Q: What is the target?

A: It is a head decoration protein, a type of protein found on the outside of bacteriophage capsids.

Q: Here is its sequence: MSLKPKKVQFENEQPEFLRDAKNLEWTVGNITLDSSKLTEGQVIKGGTAVFKNTESDLFELVQTSTPESMTAPVLTGHAVKIEDVQVNEQVSALRKASVYEELLTGVTNNFKKATQGRITFDV

The starting binder is a nanobody, numbered sequentially rather than by an antibody scheme: QLQLQESGPGLVKPSETLSLTCTVSGGSVSDPYYLWGWIRQPPGKGLEWIGHINYRGRTKYNPSLENRVTISVDTSKNQFSLKLSSVTAADTAVYYCARSQSAGDLGDHRGQGTLVTVSS

Predicted starting complex, target first:
Amino acid sequence: MSLKPKKVQFENEQPEFLRDAKNLEWTVGNITLDSSKLTEGQVIKGGTAVFKNTESDLFELVQTSTPESMTAPVLTGHAVKIEDVQVNEQVSALRKASVYEELLTGVTNNFKKATQGRITFDV
Amino acid sequence: QLQLQESGPGLVKPSETLSLTCTVSGGSVSDPYYLWGWIRQPPGKGLEWIGHINYRGRTKYNPSLENRVTISVDTSKNQFSLKLSSVTAADTAVYYCARSQSAGDLGDHRGQGTLVTVSS
Repeated sequence: MSLKPKKVQFENEQPEFLRDAKNLEWTVGNITLDSSKLTEGQVIKGGTAVFKNTESDLFELVQTSTPESMTAPVLTGHAVKIEDVQVNEQVSALRKASVYEELLTGVTNNFKKATQGRITFDV
Repeated sequence: QLQLQESGPGLVKPSETLSLTCTVSGGSVSDPYYLWGWIRQPPGKGLEWIGHINYRGRTKYNPSLENRVTISVDTSKNQFSLKLSSVTAADTAVYYCARSQSAGDLGDHRGQGTLVTVSS
């Protein structure tokens, strides 16, 4: 059981952490989180900083120790619950956006630098 | 403001069980977004991740310690705990509780730490 049923969403509603609907760029398709690095039942909020592990091609949560050279830093677009750590979850992600930093999770100075200005962090 | 405070005996005899409690304030151990974990630093060495527990009681442990470690959570007291069995002098360390989001993570918030000495 690798996918949740798609939930009904309002098409004109944007994630709460977005400052506006302009200058948005979603990743092409969903990103895949490495659920084995997480725990069963854990919820990953929308607006969580993640990066790609180039050895696994899976995305992991940014940690304080994650270097600024991290690959493919992006923000998750919606909340996901980790149902089974052996089944990697897929989630939408934002590559480019103007965001309210206070509503984000896991954003570090290294993450900000790694995005190279693609994401504008507002207070 | 989130605060984590370790408590427990600072001296444990060899072969006994080390037992520590972390009291969380300004946050909740029931928060599904976070993991509640234990880290230690033996004298003169780096930080070592021990393990963590989530709001549902699901745990992950450092493989080098997993046969001796139990972490539990008490949501009614907003606390989580560490038991490390069959201790030796090698388990002497400063022990920290921490909030994190991933296995092996040293945490985005840590307590002040408590020294536990294993000695006769």

Where is the site?

A: It spans a short helix, loops and a strand at target S36 to K45, together with L61 to T64, K81, E83, T105 and G106. All structures and effects on binding here are computed predictions, not laboratory measurements.

Q: What does Y33T do in the binder's CDR1?

A: Y33 has no reliable contacts, since the starting nanobody cannot be placed with confidence. The substitution brings a large predicted gain and becomes the running best. T33 rests against target K45 and makes a backbone hydrogen bond to target Q42. The smaller side chain may let the loop settle there.

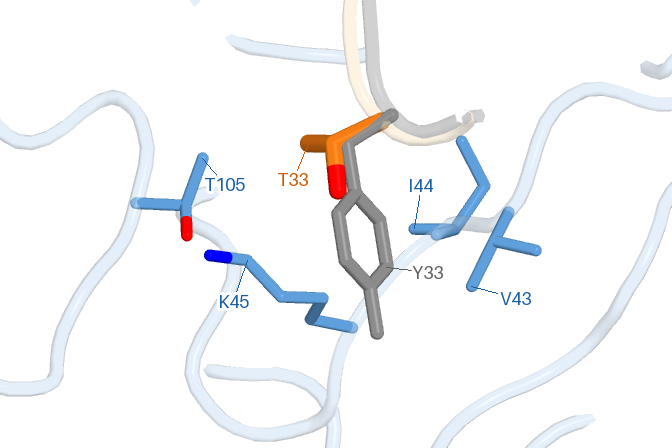
Y33T near target V43, K45 and T105, with the old side chain gray, the new one orange and target residues blue. These views use one predicted model apiece and draw its polar contacts as dashes; some don't hold up in repeat predictions, and the text doesn't count them.

Q: What about K60I/D105Y?

A: In CDR2, K60 hydrogen-bonds to the target backbone at S36 and L38; in CDR3, D105 lies against target Q63. The pair is predicted to be deleterious. Y105 still meets Q63, but I60 only touches target T39. Losing lysine's bonds may matter, though neither substitution is isolated.

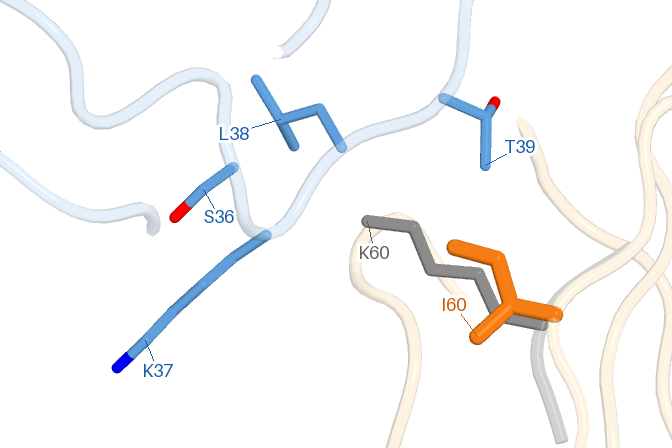
K60I beside target S36 to T39.

Q: And Q101L, in CDR3?

A: Q101 contacts target L61 and makes a backbone hydrogen bond to target Q42. Leucine is predicted to be beneficial and is carried forward. It keeps that bond and meets target T105, while binder S102 and A103 gain hydrogen bonds to target Q63. A nonpolar side chain may seat the loop better.

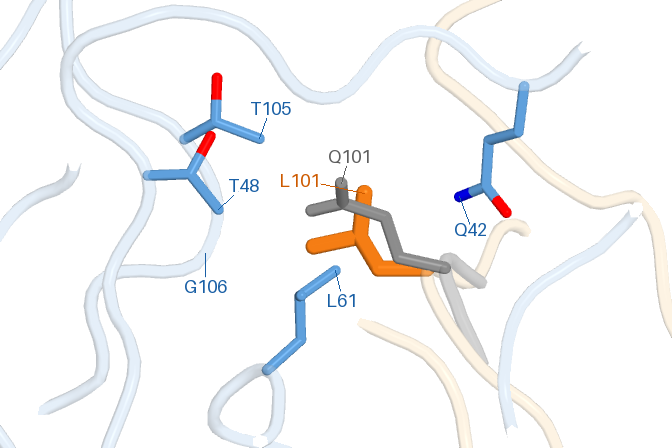
Q101L among target Q42, L61 and T105.

Q: How does R56N/L101P fare?

A: R56, in CDR2, touches target G41 near the like-charged K81; L101 touches target T105. The predicted loss is large. N56 only grazes the target, and although P101 keeps leucine's contacts, binder A103 loses its backbone pairing with target K37. Proline may distort CDR3, but either substitution could be responsible.

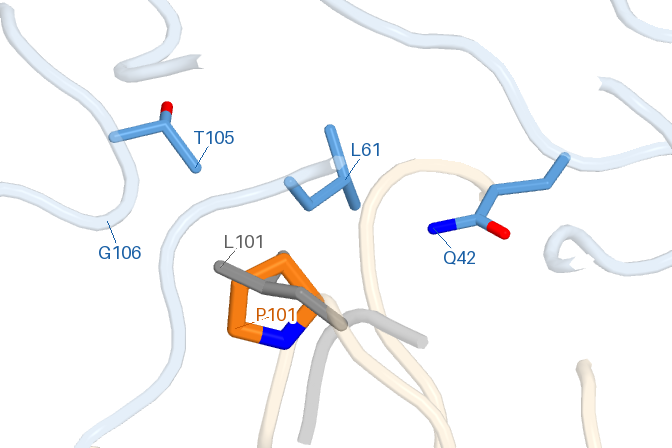
L101P near target Q42, L61 and T105.

Q: What happens with S102Y?

A: S102 hydrogen-bonds to target Q63. Tyrosine is predicted to be strongly deleterious. It lies against target L38, L61 and Q63 without that bond, and binder A103 leaves target K37, suggesting that the ring displaces the loop.

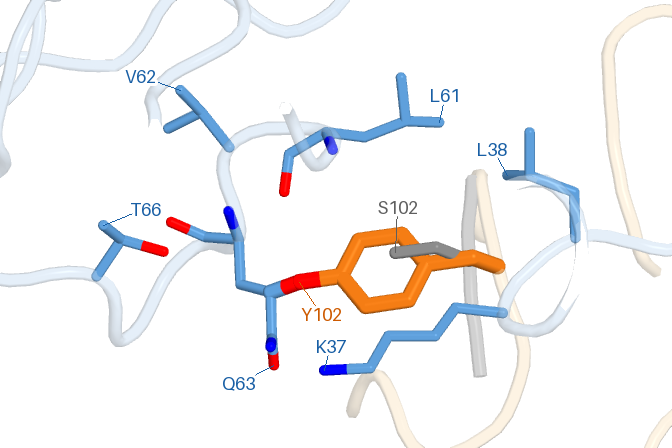
S102Y among target L38, L61 and Q63.

Q: And L101N?

A: L101 sits against target T105. This candidate shows a predicted loss. N101 shifts to target L61, and backbone bonds to target K37 and T64 disappear, although binder R56 gains a salt bridge to target E83. Like glutamine, asparagine may be too polar here.

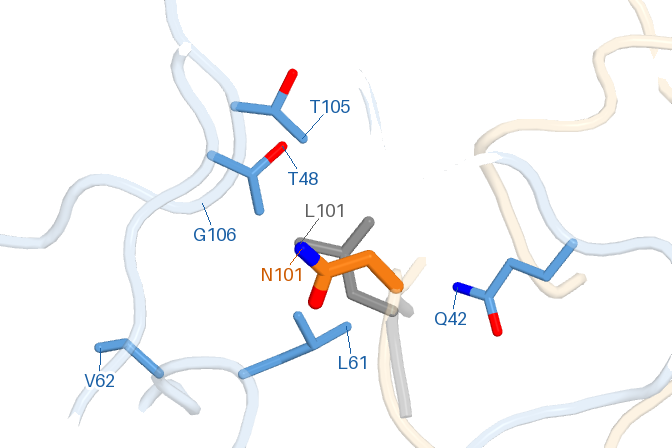
L101N near target Q42, L61 and T105.

Q: What of Y55M/R58S in CDR2?

A: Y55 hydrogen-bonds to the backbone of target G41, and R58 forms a salt bridge with target E40. Replacing both is predicted to be deleterious. M55 has no stable contact and S58 only brushes the target, so either missing polar interaction could account for it.

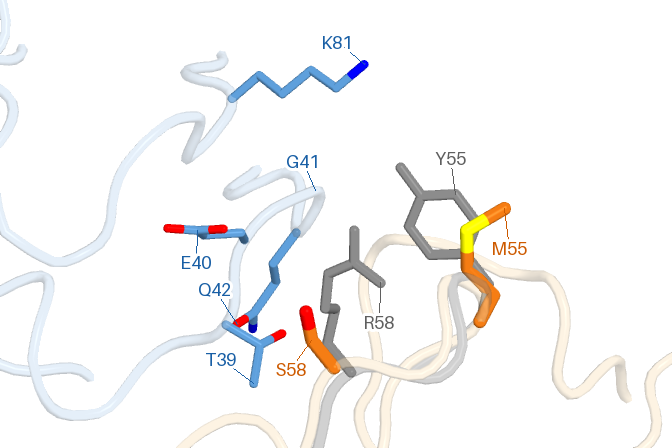
Y55M/R58S beside target T39, E40 and G41.

Q: What does D105T do?

A: D105 leans on target Q63. Threonine gives a predicted loss. It keeps that contact, while the hydrogen bond to target T39 passes from binder H52 to N54. The contacts offer no clear cause.

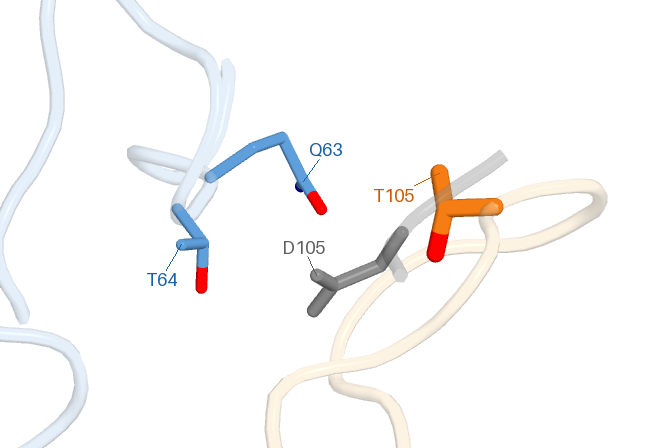
D105T beside target Q63 and T64.

Q: And P32N in CDR1?

A: P32 touches target V43, and their backbones share a hydrogen bond. The substitution is predicted to be neutral, so the running best keeps proline. N32 preserves both interactions, which may be why little changes.

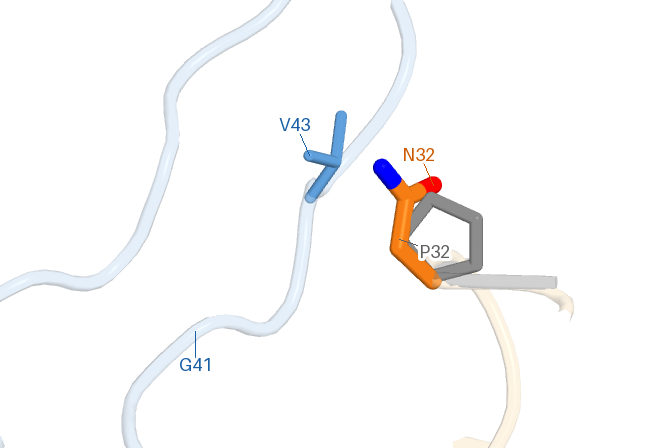
P32N near target G41 and V43.

Q: How about Y34W/A103E?

A: Y34, in CDR1, grazes target T105. A103 touches target K37 and makes backbone bonds to it and to Q63. The candidate yields a predicted gain and becomes the running best. W34 lies more fully against T105, and E103 keeps alanine's contacts, though binder G107 loses its bond to target T64. The broader ring, the negative charge near K37, or both may help.

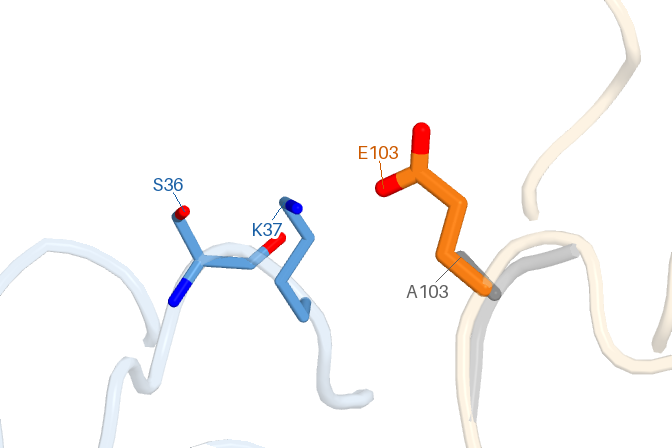
A103E beside target S36 and K37.

Q: What does S102N do on that background?

A: S102 still hydrogen-bonds to target Q63. A large predicted loss follows. N102 touches target L61 and Q63, but both it and binder E103 lack the bonds to Q63. Even a modestly larger polar group seems to fit poorly.

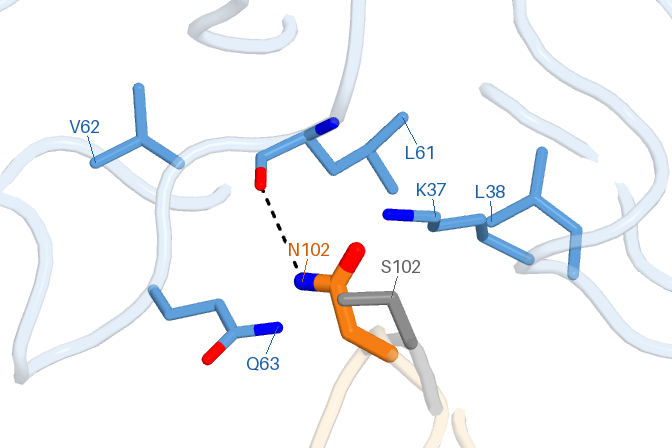
S102N among target L38, L61 and Q63.

Q: And P32Y?

A: P32 pairs with target V43. Tyrosine is predicted to be strongly deleterious. The V43 interactions persist and binder G107 regains its bond to target T64, so the contacts leave this unexplained.

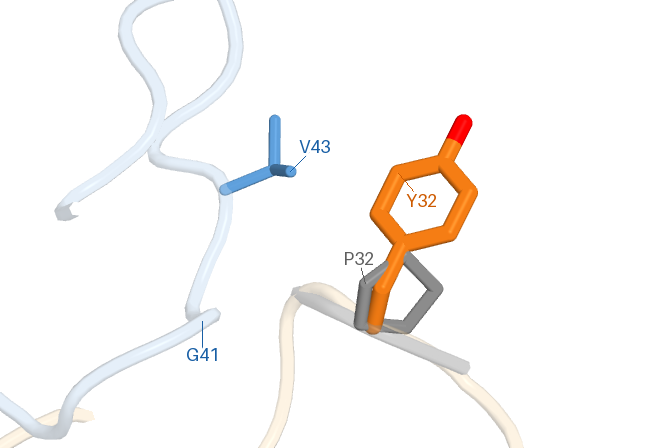
P32Y near target G41 and V43.

Q: What about S102T/D108S?

A: S102 bonds to target Q63, while D108, also in CDR3, skims target T64. The result is a predicted loss. S108 remains peripheral, and T102 touches Q63, but the bonds from binder positions 102 and 103 to Q63 vanish. Threonine's extra methyl is a plausible cause, though not isolated.

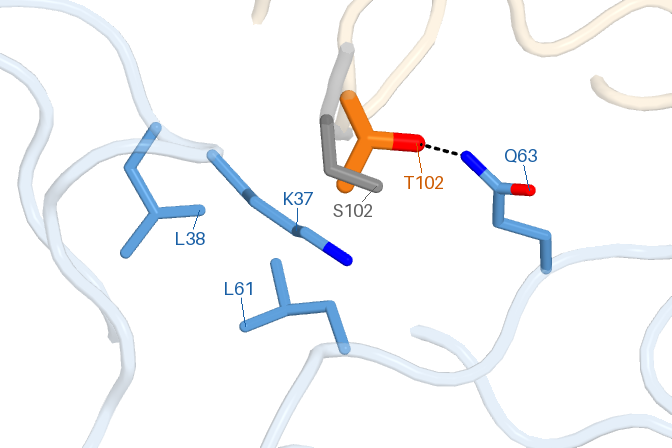
S102T near target L38, L61 and Q63.

Q: How does D105E fare?

A: D105 contacts target Q63. Lengthening it produces a large predicted loss. E105 still reaches Q63, but binder E103 loses its backbone bond there. Charge alone apparently cannot replace aspartate's fit.

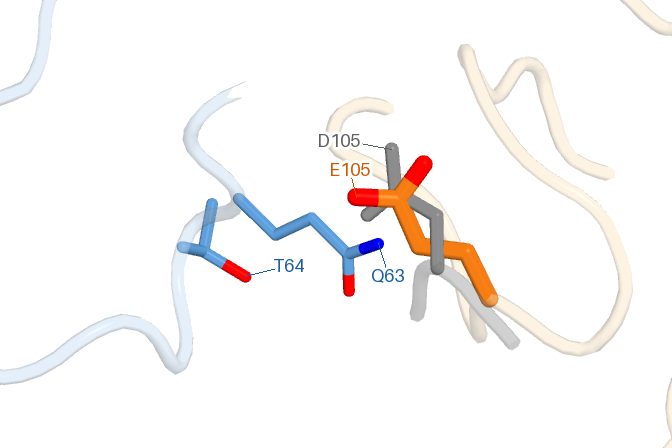
D105E beside target Q63 and T64.

Q: And E103R?

A: E103 lies against target K37, with backbone bonds to it and to Q63. The reversal is predicted to be deleterious. R103 keeps these contacts but brings positive charge near K37, so repulsion is the likely reason.

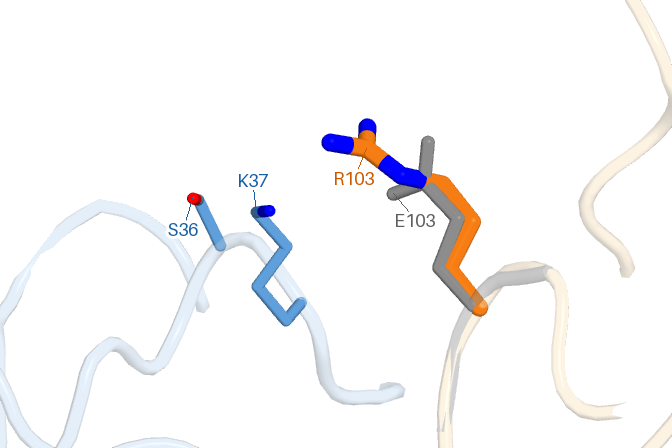
E103R beside target S36 and K37.

Q: What happens with W34Y/L101Y?

A: Both old residues rest on target T105. The predicted loss is large. Y34 only brushes target K45. Y101 gains hydrogen bonds to the target backbone at V62 and G106, but binder E103 separates from target K37. Lost tryptophan packing or a displaced CDR3 may outweigh the new bonds.

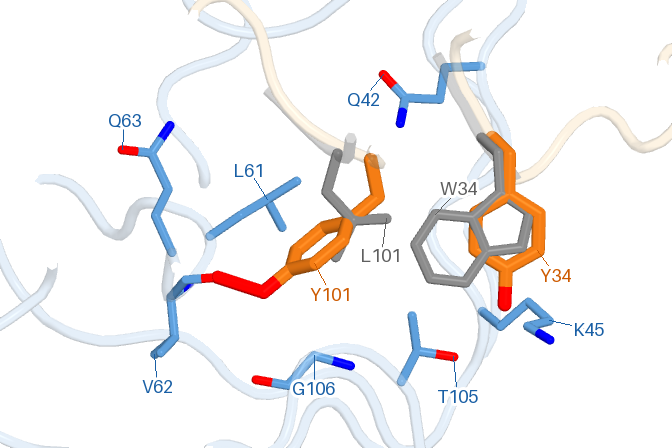
W34Y/L101Y among target K45, V62, T105 and G106.

Q: And D105Q/D108N?

A: D105 touches target Q63, and D108 just reaches target T64. Together the amides are predicted to be strongly deleterious. Their own contacts persist, but packing against target T105 and K37 is lost, as is binder K60's bond to target S36. Removing two charges may shift the binder's position.

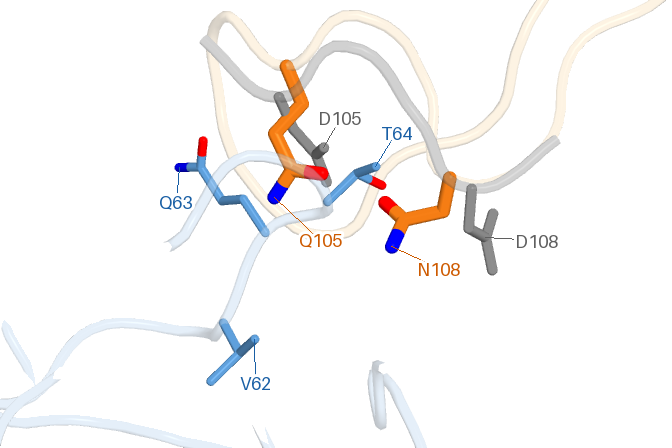
D105Q/D108N beside target V62, Q63 and T64.

Q: What about L101Y/E103A?

A: L101 meets target T105, and E103 pairs with target K37. This candidate shows a large predicted loss. Y101 makes extensive contacts, including hydrogen bonds to target K45 and T48, but A103 lets go of K37. Alanine holds that pairing alongside L101, so tyrosine's bulk may be what disrupts it.

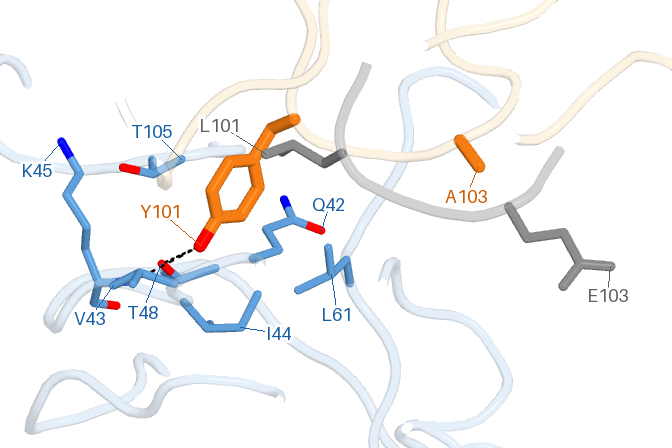
L101Y/E103A with target K45, T48, L61 and T105.

Q: Which design is best overall?

A: Y33T/Y34W/Q101L/A103E, with a confidently modelled interface and a large predicted gain over the start: QLQLQESGPGLVKPSETLSLTCTVSGGSVSDPTWLWGWIRQPPGKGLEWIGHINYRGRTKYNPSLENRVTISVDTSKNQFSLKLSSVTAADTAVYYCARSLSEGDLGDHRGQGTLVTVSS

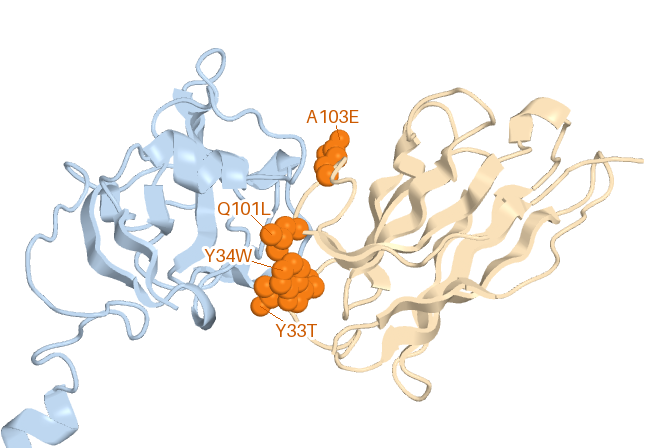
The final complex, with the target pale blue, the binder pale orange and the substituted side chains as orange spheres.

Q: What does this target want from a binder?

A: The predictions favor CDR1 backbone bonds to target Q42 and V43, with small threonine at binder position 33 and proline or asparagine at 32. They favor keeping CDR2's polar side chains, including Y55, R58 and K60, which engage the target's backbone and acidic E40, though these are only changed in paired substitutions.

In CDR3, they favor nonpolar L101 against target T105, small S102 bonding to target Q63, and short, acidic D105. Binder W34 and E103 are favored jointly, placing a broad ring by target T105 and an acid by target K37.

On the binder, they disfavor tyrosine at 32, polar amides at 101, larger residues at 102 and positive charge at 103. Extra contacts, such as those of Y101, do not appear to compensate when the backbone pairing with target K37 breaks.